Client: The target is bacterial FabZ, a dehydratase of fatty acid synthesis. The site mixes greasy side chains with charged and polar ones, across strands and loops. How does a 92-residue minibinder cover the greasy parts without stranding polar groups away from water?

Target sequence: MRFILVDTILELEPGKRITASKVLPASEELFRDHFPGFPVVPGVILTEMMAQAAGRCLDAEEAHPGRAMLGKINSATFREWVKPDQEIRLHATITQNRQSFATAECFAEVEGKQVCSAGLFFVFVPHEQFVVGHQDEILLTYWRTHPERRPKAR

Starting binder: GDFDDFEDAEEKLKAMRKTIKDLRKLLKKNNVDDKFIKMLLKDMDEVIDEVLENGDYDREEVELLANAILFIIILVIYLVERARRKRRRRRQ

Folding the sequences together gives this model.
Amino acid sequence: MRFILVDTILELEPGKRITASKVLPASEELFRDHFPGFPVVPGVILTEMMAQAAGRCLDAEEAHPGRAMLGKINSATFREWVKPDQEIRLHATITQNRQSFATAECFAEVEGKQVCSAGLFFVFVPHEQFVVGHQDEILLTYWRTHPERRPKAR
Amino acid sequence: GDFDDFEDAEEKLKAMRKTIKDLRKLLKKNNVDDKFIKMLLKDMDEVIDEVLENGDYDREEVELLANAILFIIILVIYLVERARRKRRRRRQ
Repeated sequence: MRFILVDTILELEPGKRITASKVLPASEELFRDHFPGFPVVPGVILTEMMAQAAGRCLDAEEAHPGRAMLGKINSATFREWVKPDQEIRLHATITQNRQSFATAECFAEVEGKQVCSAGLFFVFVPHEQFVVGHQDEILLTYWRTHPERRPKAR
Repeated sequence: GDFDDFEDAEEKLKAMRKTIKDLRKLLKKNNVDDKFIKMLLKDMDEVIDEVLENGDYDREEVELLANAILFIIILVIYLVERARRKRRRRRQ
């Protein structure tokens, strides 16, 4: 299984806010064990979804000297069960955005109802720590489908 | 809640500032010259100063900053202990 927990970016203001979506199909192996007869998306997976959305929002700032990596989950609250095949709308707002760290307030919703929320702390790791040529296809697809929304680099 | 009190939020932010000073001293005392942690402490110091200067304390923001400081403390302790282990290994 690839560890990509965002399917589509719906709205993006680089370094400020993002709305994205994800569906976990009932066929996903994690549902075999979580739980037999009662398949639900684990809270840690919902948290990672929100973190990946926020991280992509931060990484969309092309001039930023580093890549966002989750440093701490400040809080996470789960209010409703999320089931397989439900569309999950992921929202992240960047509340501080500095050279070395960022903070984000995130929530997820299903059918217009907030199902979970999290406060997240990111650190920026210099790009040279990562494999050369790796590209975020989710972000690239957004820019390809909405070229008019891409801000001028710098 | 204590965060609803303007004076409590200000005291907490000032304590965070003092913690950053103490962390810088600890890094210097242990000869930890790490560019990343220095920038992280500088950026956090700037955010704390801006919040104090504005005087408009958002409870969620102050809590998020306080928890970020806890993460930074853990990272500084890790870097200091790593530096101490490297010195001990070279002597053995």

Consultant: It starts out using two helices. Helix 2 lies along the target's Arg98–Phe101 loop, while helix 3 crosses strands bearing Lys72, Asn74, Phe121 and Val123. None of these binders has been made or tested, so every structure and binding effect is a prediction.

Client: What does Thr19→Glu/Met44→Glu/Glu63→Asp/Asn67→Asp do to the binder?

Consultant: Predicted binding is reduced, with no reliable pose. Met44 originally touches the target's Phe101, Asn67 hydrogen-bonds to its Asn74, and Glu63 grazes that same asparagine. Thr19 has no lasting contact. Putting a charge against Phe101 may be costly, but this step cannot single out one mutation.

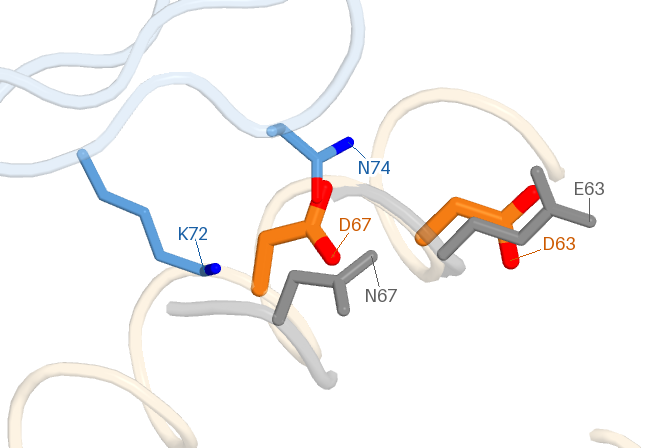
Asn67→Asp and Glu63→Asp laid onto the earlier pose near target Lys72 and Asn74, with old side chains gray, new ones orange and target residues blue. In every panel, a dashed line is a polar contact in that particular model; the discussion ignores those that don't recur across predictions.

Client: And Asp22→Ala, in helix 1?

Consultant: Predicted binding is essentially unchanged. Neither side chain keeps contact with FabZ, and the starting design remains the current lead.

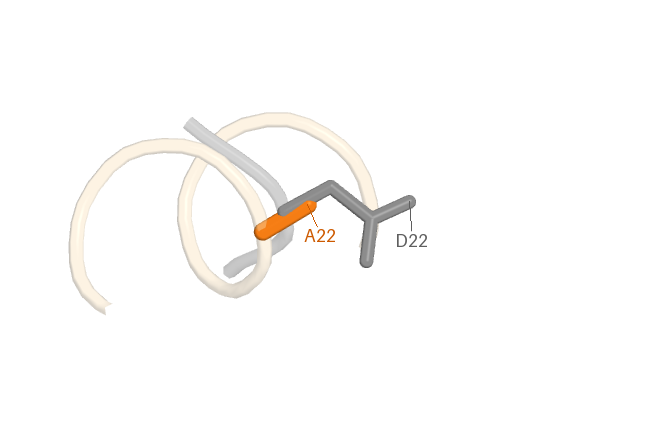
Asp22→Ala, with no target residue close enough to draw.

Client: What about Met39→Glu/Leu40→Asn, in helix 2?

Consultant: That variant is predicted to bind worse, and its placement is uncertain. In the current lead, Met39 rests against the target's Gln99 and Ser100, and Leu40 against Ser100 and Phe101. Polar replacements probably cover this loop less well, though either could be responsible.

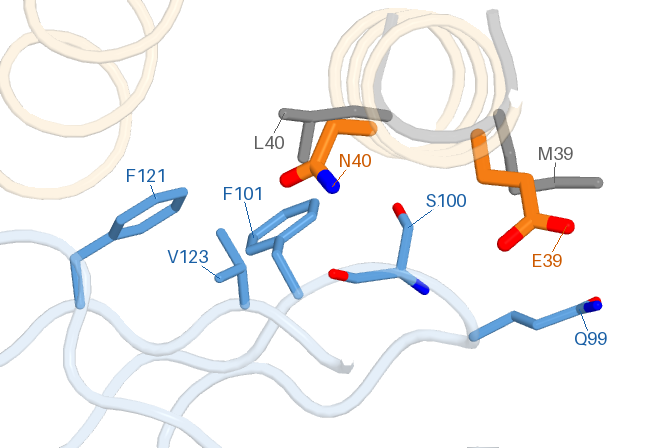
Met39→Glu/Leu40→Asn laid onto the earlier pose, near target Gln99, Ser100 and Phe101.

Client: How does Val47→Gln fare?

Consultant: Predicted binding stays about level. Valine touches the target's Gln96, Arg98 and Phe101; glutamine keeps the latter two and hydrogen-bonds to Ser100. The pose shifts, bringing binder Phe36 against target Pro65, Gly66 and Phe124, while binder Leu40 and Asp43 leave Phe101. Gains and losses seem to cancel, so valine stays.

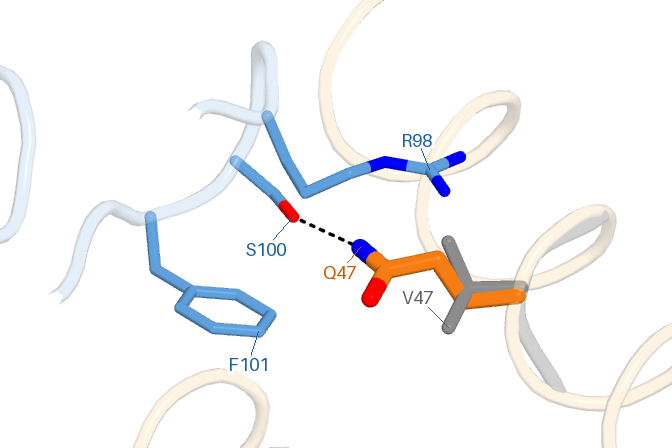
Val47→Gln with target Arg98, Ser100 and Phe101, the old binder laid onto the new pose.

Client: What happens with Lys38→Asp/Asn67→Asp/Phe71→Tyr/Arg84→Lys?

Consultant: This design is predicted to bind far better, and becomes the current lead. Binder residue 67 trades its hydrogen bond with target Asn74 for a salt bridge to Lys72 and contact with Phe121. Phe71 lay across the target's Gly71, Lys72, Phe121 and Val123; tyrosine keeps Val123 and reaches Phe124, hydrogen-bonding to its backbone. Positions 38 and 84 make no stable contact before or after.

The pose also moves: binder Phe36 gains target Pro65, Phe124 and Val125, while Leu40 and Asp43 leave Phe101. The new polar pairings plausibly help, but the credit belongs to the set. Asp67 also appeared in the first step, so its value may depend on the accompanying mutations.

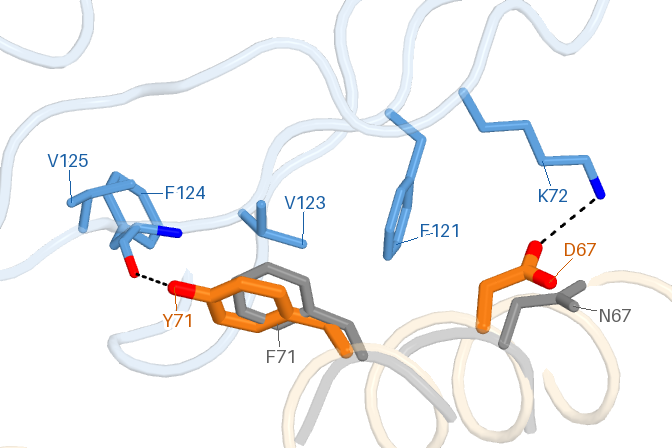
Phe71→Tyr and Asn67→Asp with target Lys72, Phe121, Val123 and Phe124, the old binder laid onto the new pose.

Client: Does Arg91→Asn make a difference?

Consultant: Predicted binding hardly moves. This end of helix 3 has no persistent contact with the target in either form, and arginine is retained.

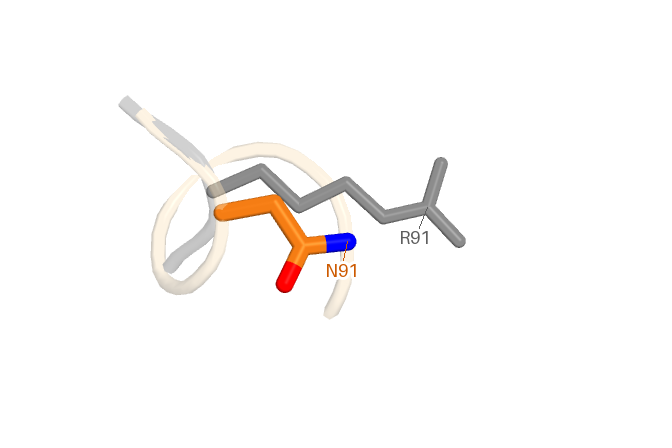
Arg91→Asn, with no target residue within drawing range.

Client: And Phe36→Tyr/Asp43→Glu?

Consultant: Predicted binding is sharply reduced, leaving no trustworthy pose. In the current lead, Phe36 nestles among the target's Pro65, Gly66, Phe124, Val125 and Pro126. Asp43 forms a salt bridge with target Arg98 and hydrogen-bonds to Ser100, including its backbone. An added hydroxyl may not suit the nonpolar patch, or a longer acid may misalign those bonds.

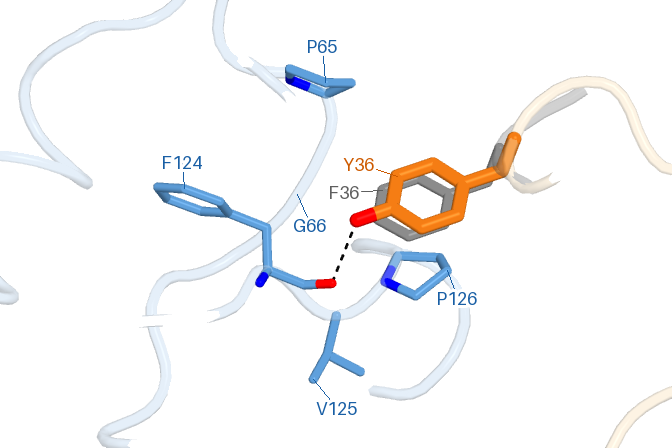
Phe36→Tyr beside target Pro65, Gly66, Phe124, Val125 and Pro126.

Client: What comes of Leu40→Phe/Asp43→Gly/Leu64→Ala/Leu65→Phe?

Consultant: The variant is predicted to bind much worse and cannot be placed with confidence. Glycine removes the side chain that engages the target's Arg98 and Ser100, and alanine shortens one that covers Thr103 and Phe121. The phenylalanines add bulk where Leu40 meets target Ser100 and Leu65 meets Phe101. Any of these could contribute.

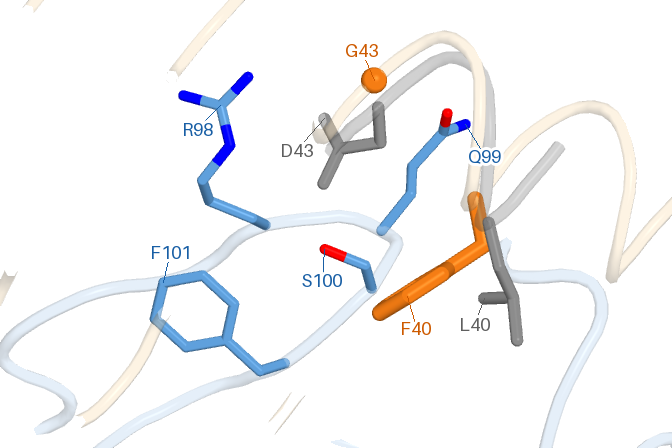
Asp43→Gly and Leu40→Phe laid onto the earlier pose, beside the target's Arg98–Phe101 loop.

Client: What about Phe36→Met by itself?

Consultant: Predicted binding falls steeply, and no dependable pose emerges. Here the loss belongs to one position. Methionine is hydrophobic too, so I infer that the target's patch around Pro65, Phe124 and Pro126 favors the flat, rigid shape of a phenyl ring.

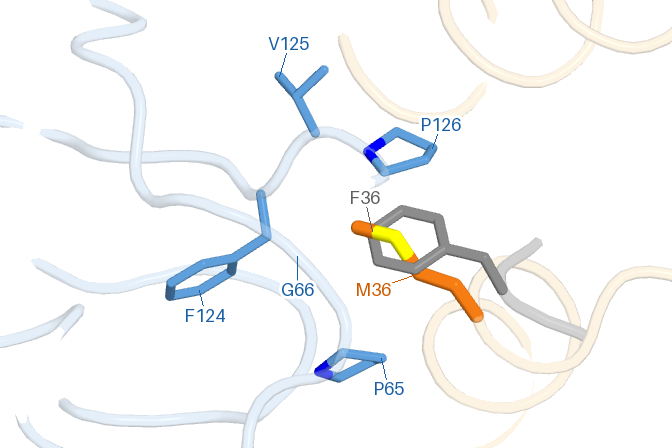
Phe36→Met near target Pro65, Phe124, Val125 and Pro126.

Client: How about Glu61→Tyr, in helix 3?

Consultant: Predicted binding is improved, making this the current lead. Glu61 hydrogen-bonded to the target's Gln96 at the start, but had no regular partner by this step. Tyrosine lies against Gln96, probably burying surface that the glutamate left exposed.

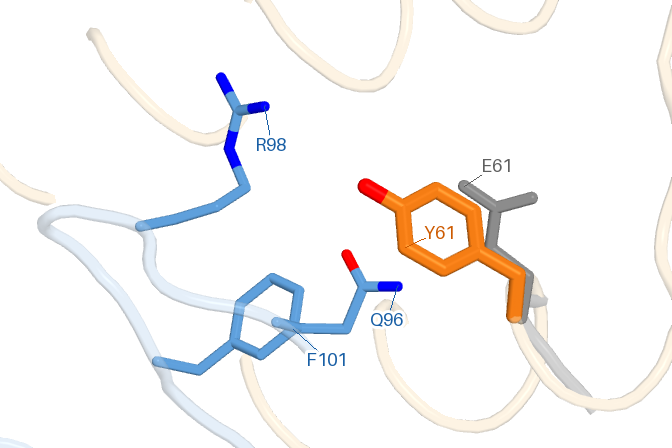
Glu61→Tyr with target Gln96, Arg98 and Phe101.

Client: And Phe36→Glu/Leu40→Phe?

Consultant: That pair is predicted to bind far worse, with the pose unresolved. A carboxylate replaces the ring among the target's Pro65, Phe124 and Pro126, while a larger residue replaces the leucine beside Ser100. Given the methionine result, losing Phe36 could be enough, but Phe40 may contribute.

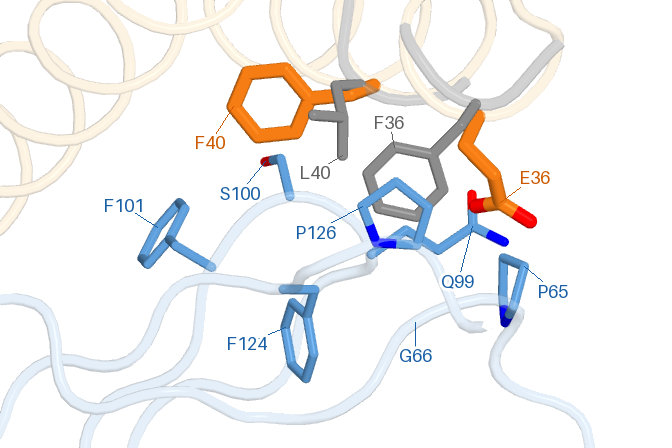
Phe36→Glu/Leu40→Phe laid onto the earlier pose, near target Pro65, Ser100, Phe124 and Pro126.

Client: What does Met39→Ile do?

Consultant: It is predicted to bind better, and is carried into the current lead. Both side chains touch the target's Pro65 and Gln99. Elsewhere, binder Phe36 loses Gly66 and Asp67 no longer nestles against Lys72, so the contacts don't explain the gain. Perhaps the less flexible isoleucine gives up less freedom on binding.

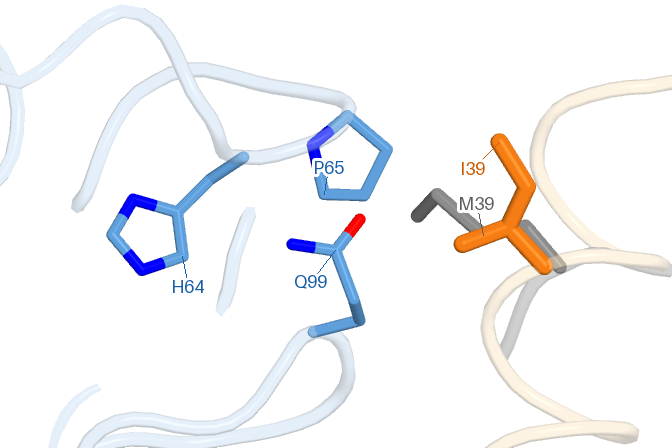
Met39→Ile with target His64, Pro65 and Gln99.

Client: What is the effect of Ile39→Tyr/Tyr71→Val?

Consultant: Predicted binding is greatly reduced. Tyr39 keeps the target's Pro65 and Gln99, adding contact with His64 and a backbone hydrogen bond to Gln99. Val71 still touches target Val123 but loses Phe124 and the bond to its backbone. That loss may outweigh the additions, or Tyr39 may fit poorly despite them.

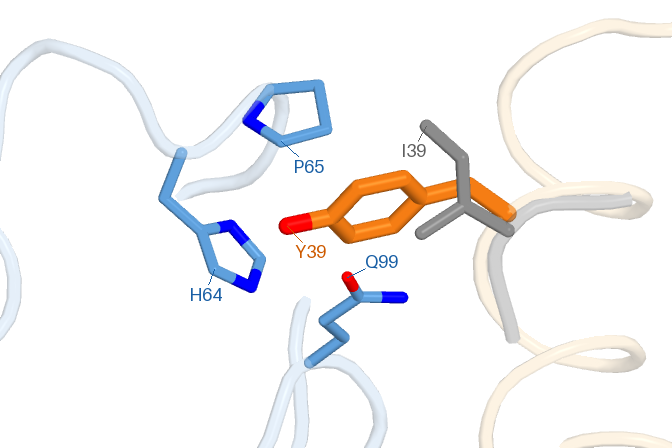
Ile39→Tyr with target His64, Pro65 and Gln99.

Client: And Leu64→Ile/Leu75→Gln?

Consultant: Predicted binding improves, and both mutations join the current lead. Ile64 touches the target's Phe101, Thr103 and Phe121, just as leucine did, while position 75 has no sustained contact either way. Binder Asp67 settles back against Lys72 and Ala68 meets Phe121, though Tyr71 no longer rests on Phe124. Helix 3 may sit more snugly, but neither mutation can claim that alone.

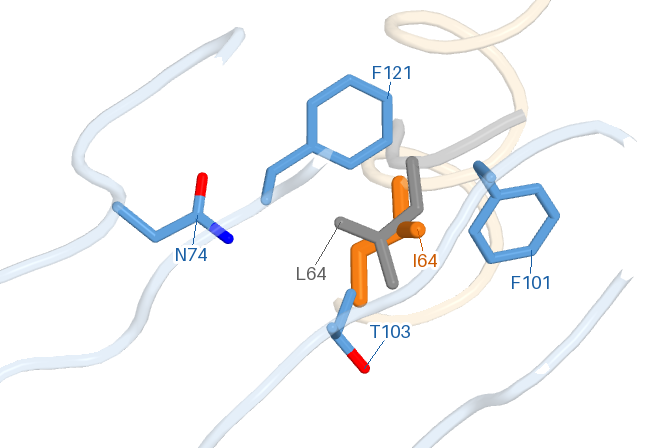
Leu64→Ile with target Asn74, Phe101, Thr103 and Phe121.

Client: What about Asp43→Ser?

Consultant: The serine variant is predicted to bind much worse. It keeps the hydrogen bonds to the target's Ser100 and the contact with Gln99, but loses Arg98, salt bridge included. A new hydrogen bond from binder Tyr61 to target Gln96 does not compensate. Charge therefore seems important here, and the earlier glutamate variant hints that reach matters too, though it also changed Phe36.

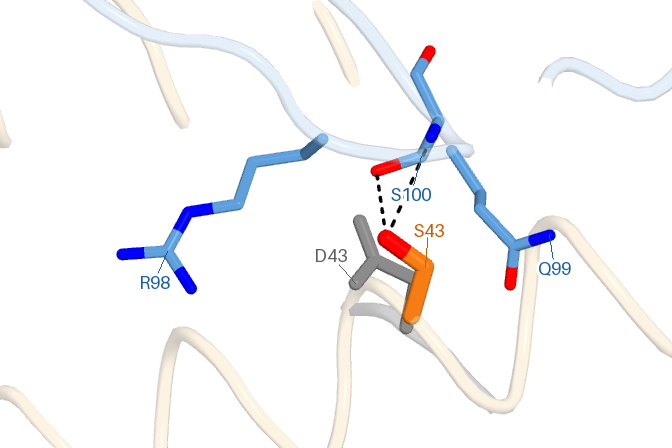
Asp43→Ser with target Arg98, Gln99 and Ser100.

Client: Which design comes out best overall?

Consultant: The one from the Leu64→Ile/Leu75→Gln step, which also carries Lys38→Asp/Met39→Ile/Glu61→Tyr/Asn67→Asp/Phe71→Tyr/Arg84→Lys. It is predicted to bind far better than the start, with a confidently modelled interface.

Final binder: GDFDDFEDAEEKLKAMRKTIKDLRKLLKKNNVDDKFIDILLKDMDEVIDEVLENGDYDREYVEILADAILYIIIQVIYLVERAKRKRRRRRQ

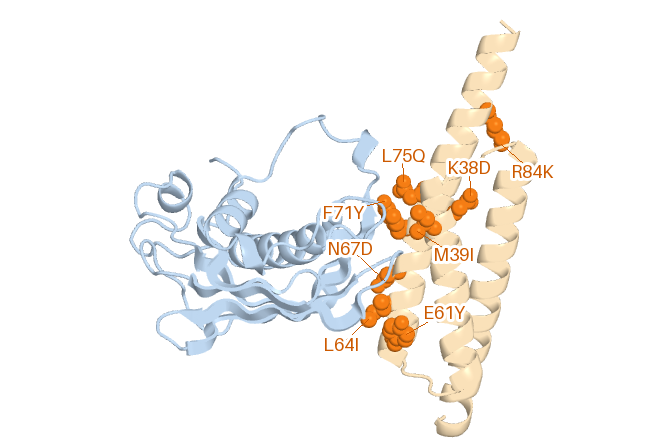
The final complex, with the target pale blue, the binder pale orange and side chains that differ from the start as orange spheres.

Client: So what does this target want from a binder?

Consultant: On helix 2, the predictions favor Phe36 against the target's Pro65, Phe124 and Pro126, and Asp43 pairing with Arg98 while hydrogen-bonding to Ser100. Single mutations support both. They also favor a compact hydrophobic residue at 39, against Pro65 and Gln99. Binder Glu50 supplies another salt bridge to Arg98, though it was never varied.

On helix 3, they favor Tyr61 beside target Gln96, and aliphatic residues at 64, 65 and 68 over the Phe101 and Phe121 patch. Asp67 pairs with target Lys72 and Tyr71 bonds to the Phe124 backbone, though these two gained only as part of a set.

The predictions argue against replacing the ring at 36 or removing the charge at 43. Less certainly, since the mutations came in groups, they disfavor acids at 39 and 44, asparagine or phenylalanine at 40, and small side chains at 64 and 71.